# Substitutions in a minibinder against a Flavobacteriaceae AAA family ATPase

The target is an AAA family ATPase from Flavobacteriaceae, possibly a single domain of the protein.

Target sequence: MVLKRPILIAVFGLPGTGKTTFASFLASHLGIKHYNTDIIRSFRGKSHKYDDQNKILIYNEMLRLTRLELDRGKSTIVDATFYKRELREKFKDLAKEFGFIVKWIEVCAEAESVKKRISKKRLYSEADYPVYQKIKEQFDPMEEEYLQVFTDREEFPDLVDKVIKFLEQ

Starting binder sequence: MSKKELIKELLEEIEQIMKDKAKGKIDPEVAGIEAMSLAQQILHLDGIEPEEPGIIDEKELKKIYEKYKKEVKQ

All structures and outcomes here are computed rather than measured, so real binding may differ.

## Q40Y

With Q40Y, the design ranks worse than its parent, the best design so far. In the parent, Q40 on the binder's second helix hydrogen-bonds to target N36 and packs against target I39. With tyrosine there, the binder cannot be placed reliably. The ring may be too bulky to reproduce the fit of the amide, and Q40 stays.

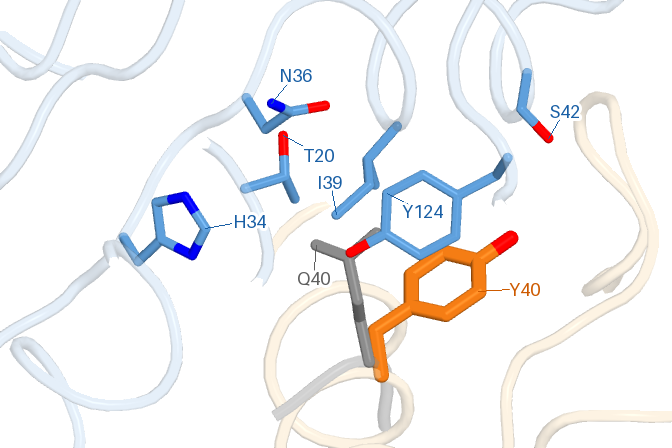
Q40Y near target N36 and I39, with the old side chain in gray, the new one in orange and target residues in blue. Each close-up shows one of several predicted models, with close polar atoms joined by dashes; a bond that most other predictions lack is treated as absent in the text.

## Q41L

Q41L ranks far worse. The parent's Q41, also on helix 2, rests against target S24, while the leucine design has no dependable binding mode. A branched hydrocarbon may be a poor partner for this small polar residue, though the contacts cannot confirm that. The substitution is dropped.

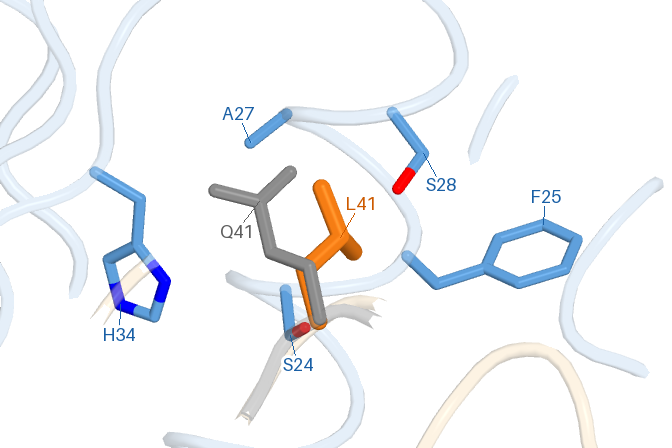
Q41L laid onto the parent's pose, near target S24, A27 and S28.

## E51S

The ranking is essentially unchanged by E51S. E51, in the binder loop after helix 2, lies against target T20, whereas serine makes no lasting contact with the target. The T20 contact, like the charge, therefore seems dispensable here. With nothing gained, the parent is kept.

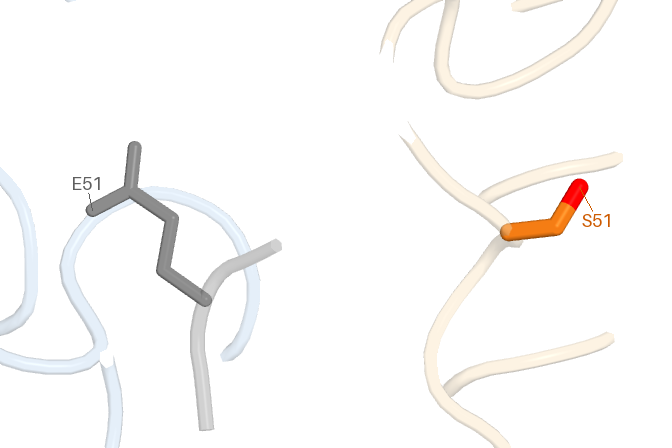
E51S, with the parent binder laid onto the new pose and no target residue close enough to draw.

## Q40E

Q40E ranks worse than the parent. Glutamate retains both the hydrogen bond to target N36 and the packing on target I39, so the contacts alone do not explain the drop. It does bring a negative charge and lacks glutamine's hydrogen-bond donor, either of which could be costly. Since tyrosine also fares worse, the site appears to favor a neutral amide of modest size, and Q40 remains.

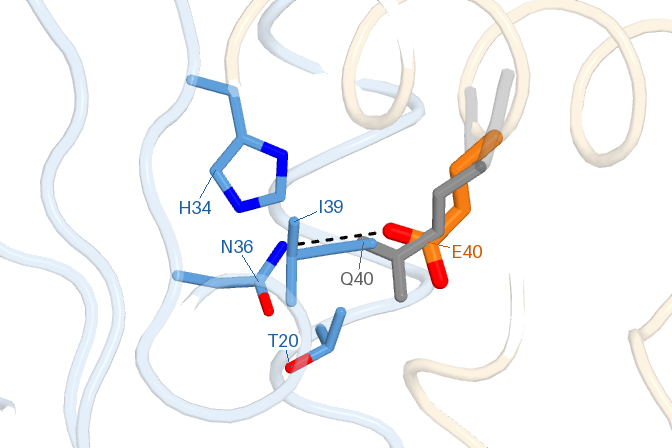
Q40E beside target N36 and I39.

## Q41R

Q41R comes out about level with the parent. Arginine keeps the contact with target S24, extends to A27 and S28, and hydrogen-bonds to the target backbone at I32. Elsewhere, binder M36 picks up target S42, but binder S37 loses its hydrogen bond to the backbone of target H34, and binder L45 leaves target S28.

These gains and losses may cancel. Set beside leucine, the result suggests that position 41 suits a long side chain with a polar tip. The parent's glutamine is retained.

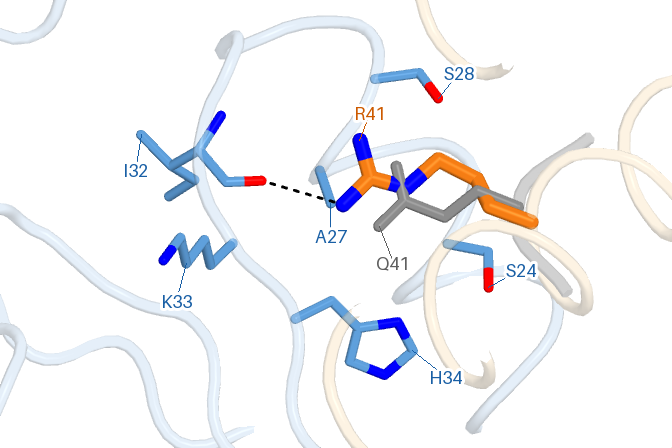
Q41R among target S24, A27, S28 and I32.

## V30M+E51Y

Together, V30M+E51Y rank far worse. In the parent, V30 on helix 2 packs against target L65 and loop residue E51 against target T20. Both replacements are larger, and the prediction no longer settles on a trustworthy pose. Crowding at either site is possible, but the two effects cannot be separated. Neither substitution is kept.

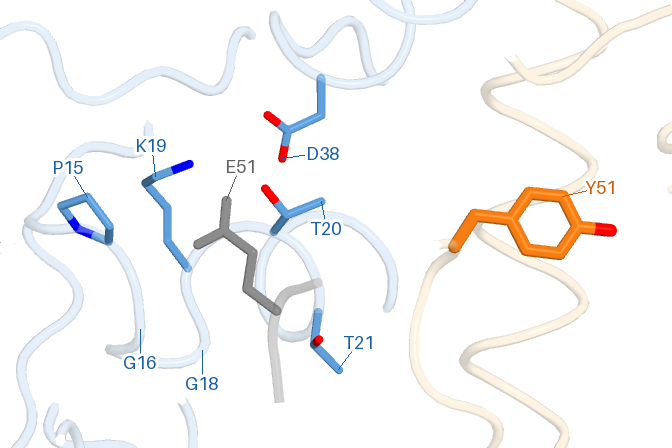
E51Y laid onto the parent's pose, near target G18, K19, T20 and T21.

## E51M

On its own, E51M ranks worse. The glutamate that touches target T20 becomes a hydrophobic side chain, and the binder's placement turns uncertain. Serine gives up that contact at no evident cost, so the trouble more likely lies in what methionine adds. This loop position may prefer to stay polar, and E51 is left in place.

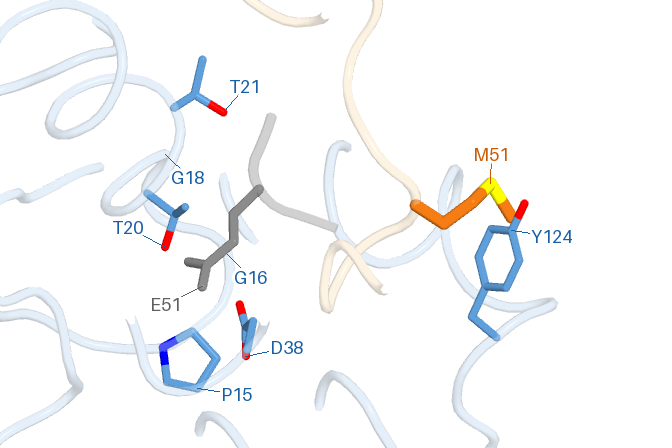
E51M laid onto the parent's pose, near target G18, T20 and D38.

## M36R

The design carrying M36R ranks better. On helix 2, methionine packs against target I39 and F43, and arginine does the same. Its long aliphatic stem can plausibly stand in for methionine while its charged tip stays hydrated. No new contact accounts for the improvement, however. This design becomes the parent.

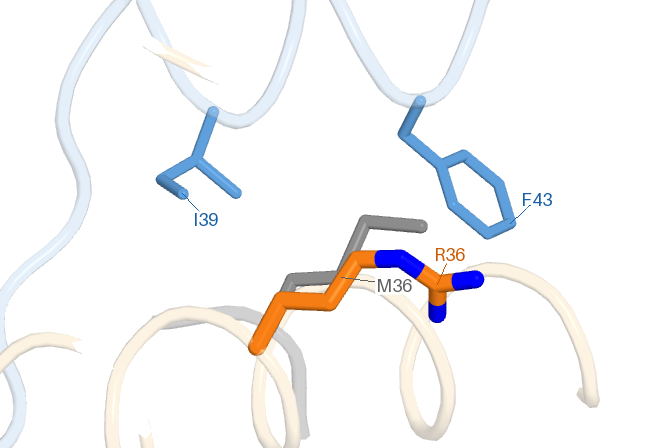
M36R against target I39 and F43.

## E51W+G54F

E51W+G54F ranks far worse than the new parent. In that parent, loop residue E51 only grazes target R122 and S125, and the backbone of nearby G54 hydrogen-bonds to target S42. Tryptophan finds packing on target G18 and R117, but F54 holds no steady contact, and its bond to S42 is gone.

Two large rings may reshape the loop, although neither can be blamed individually. The result is consistent with the earlier hydrophobic replacements at position 51, and both substitutions are discarded.

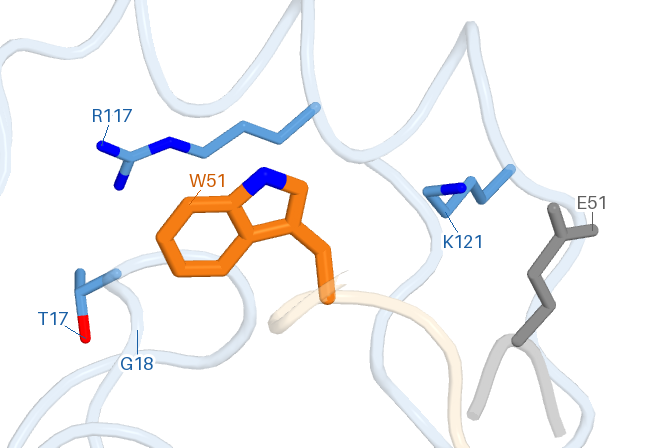
E51W near target G18 and R117, with the parent binder laid onto the new pose.

## L45Q

With L45Q, the design ranks worse. Leucine on helix 2 packs against target F25 and S28. Glutamine stays on S28 and adds a hydrogen bond to it, but lets go of F25, while binder H44 loses its packing on target T20. The new polar bond apparently does not repay the loss of hydrophobic contact with the aromatic ring. L45 stays.

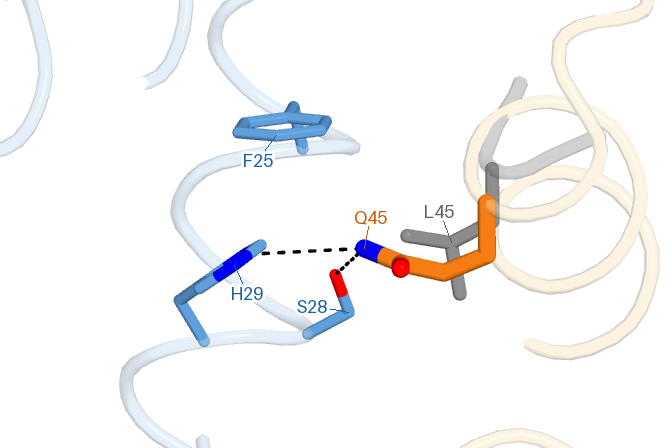
L45Q beside target F25 and S28.

## E29F

E29F also ranks worse. The parent's E29, on helix 2, packs against target F43 and sits close to the like charge of target E61. Phenylalanine removes that repulsion and lies across target F43, R44, E61, R64 and L65, while binder I33 gains packing on target Y35 and I39.

The broader contact does not help, perhaps because the ring covers charged groups that would otherwise be hydrated or paired. Glutamate is kept.

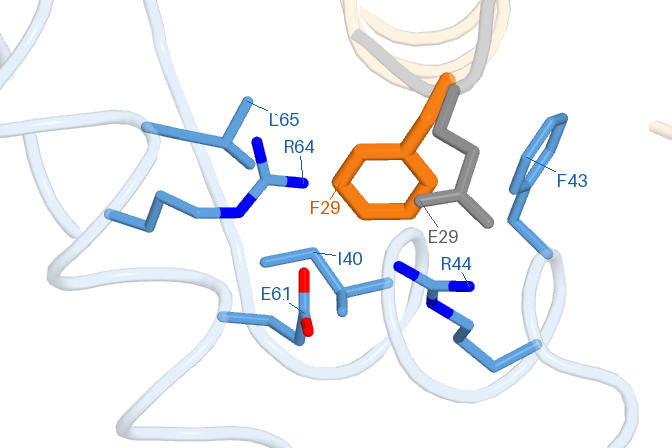
E29F among target F43, R44, E61, R64 and L65.

## G54Y

G54Y leaves the design ranking worse. The backbone hydrogen bond from this loop position to target S42 survives, and tyrosine adds packing on target I39, so no lost contact explains the outcome. Glycine can adopt backbone angles that strain other residues, and the loop may rely on that freedom. This would also fit the earlier design containing G54F. The parent keeps G54.

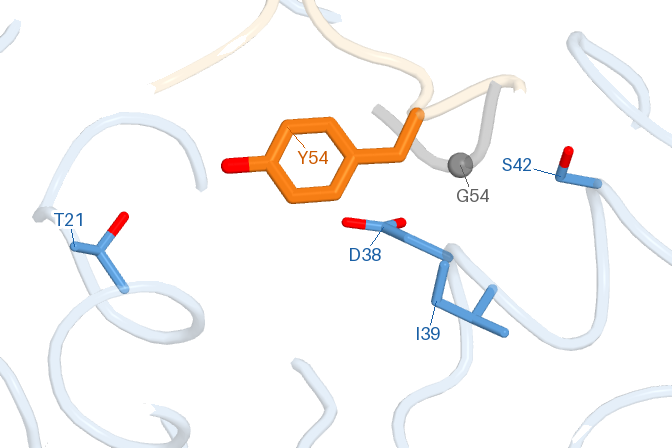
G54Y near target I39 and S42.

## I17V+I55F

The pair I17V+I55F ranks better. Position 17, on the binder's first helix, has no persistent target contact as either isoleucine or valine. Position 55, in the loop, merely brushes target S42 both before and after. The new contact appears elsewhere, as a hydrogen bond from binder E52 to target S47.

The benefit may be indirect, through the binder's own packing or the lie of its loop, and cannot be assigned to either substitution. Both are carried into the new parent.

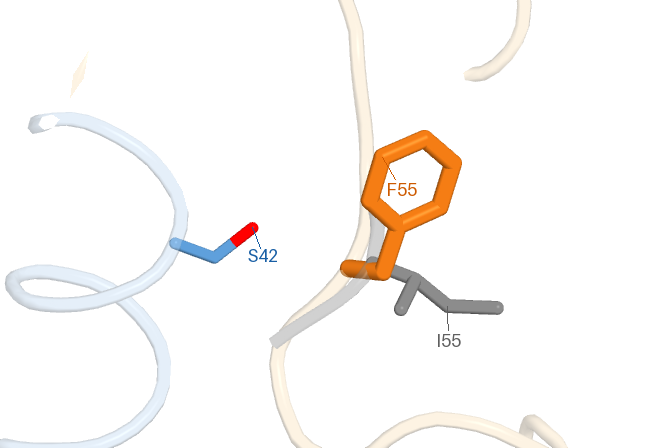
I55F next to target S42.

## E29K

Reversing the charge with E29K ranks far worse. In the current parent, binder E29 packs on target F43 and forms a salt bridge with target R44. Lysine pairs with target E61 instead and gives up both interactions, and the hydrogen bond from binder E52 to target S47 also disappears.

Taken with E29F, this suggests that an acid able to pair with R44 is worth more than relief from the nearby E61. E29 stays.

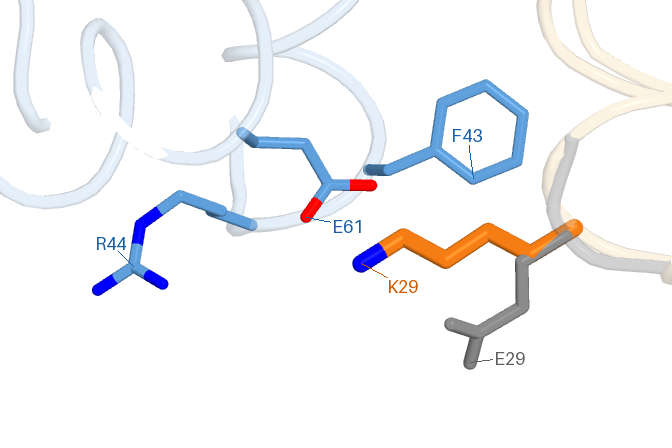
E29K near target F43, R44 and E61.

## E9R

E9R ranks better than the parent. Glutamate at this helix 1 position has no stable contact with the target, whereas arginine hydrogen-bonds to the backbone of target S28. Arginine is longer and can donate a hydrogen bond to a backbone carbonyl, which glutamate normally cannot. It probably helps by adding an anchor at the edge of the interface while leaving the helix 2 contacts intact. The substitution is carried forward.

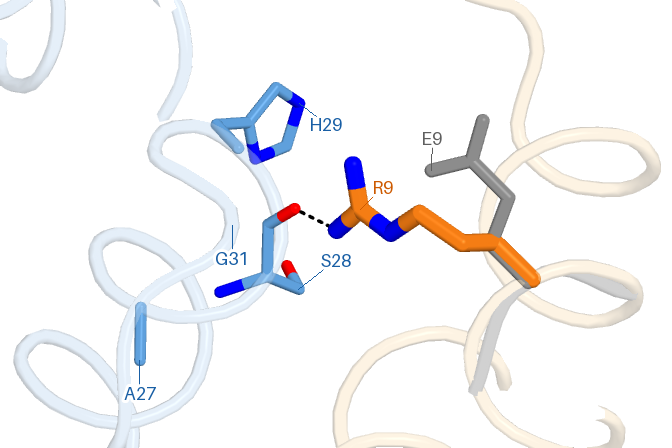
E9R near target A27, S28, H29 and G31.

## H44F+P50F

With H44F+P50F, the design ranks far worse. H44 on helix 2 packs against target T20, T21 and S24 and hydrogen-bonds to S24. Phenylalanine keeps the packing on T21 and S24 but loses T20 and the hydrogen bond. In the loop, P50 has no regular target contact, while F50 makes a backbone hydrogen bond to target R122.

The rest of the interface shifts too. Binder I33 gains packing on target Y35, and binder Q40 bonds to target S24. However, the hydrogen bonds from binder E49 to target T21 and from binder G54 to target S42 are lost, and binder E52 comes close to the like charge of target D38. The missing histidine bond and a rearranged loop are both plausible causes, and this design cannot distinguish them. Neither substitution is kept.

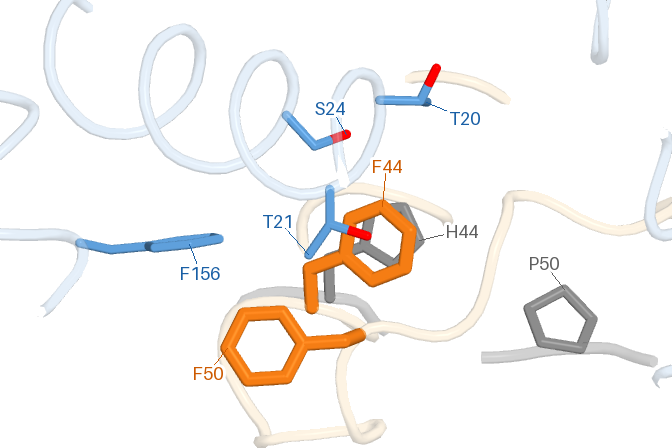
H44F+P50F, with target T20, T21, S24 and F156.

## The resulting design

The best design combines E9R+I17V+M36R+I55F. It ranks far better than the starting binder, and its interface is predicted with confidence.

Final binder sequence: MSKKELIKRLLEEIEQVMKDKAKGKIDPEVAGIEARSLAQQILHLDGIEPEEPGFIDEKELKKIYEKYKKEVKQ

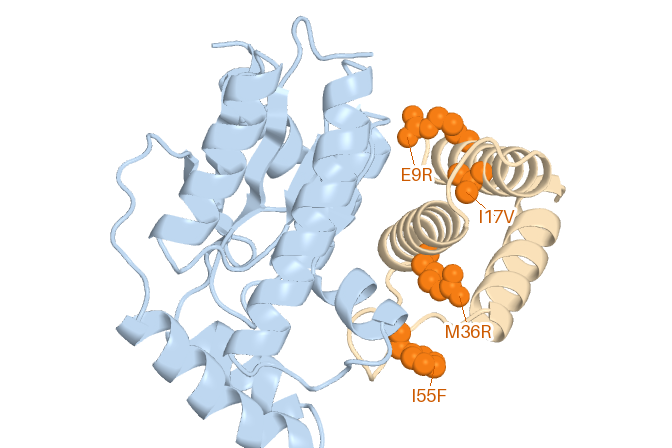
The whole final complex, with the target in pale blue, the binder in pale orange and the side chains that differ from the start as orange spheres.

## What the predictions favor against this target

Binder helix 2 carries most of the modelled interface. Its V30, I33 and the stem of R36 cover the hydrophobic patch formed by target I39, I40, F43 and L65, and its L45 supplies nonpolar packing on target F25. Around these, the predictions favor an acid at binder position 29 for target R44, a neutral amide at 40 for target N36, and a long, polar-tipped residue at 41 near target S24 and S28.

Binder H44 bonds to target S24, though it is only replaced as part of a pair. Binder E34 pairs with target K33 and bonds to Y35, and binder S37 bonds to the target backbone at H34, but neither is varied.

Outside that helix, the predictions favor arginine at binder position 9, reaching the backbone of target S28, and V17 with F55 as a pair. The binder loop does best with a polar residue at 51 and with glycine at 54, whose backbone bonds to target S42.

The changes to avoid in the binder are hydrophobic residues at 41 and 51, aromatic rings at 29, 40 and 54, a positive charge at 29, a negative charge at 40 and a polar replacement for L45. Extra contact area alone is not enough, and the predictions favor keeping each side chain's charge and polarity matched to the target surface it faces.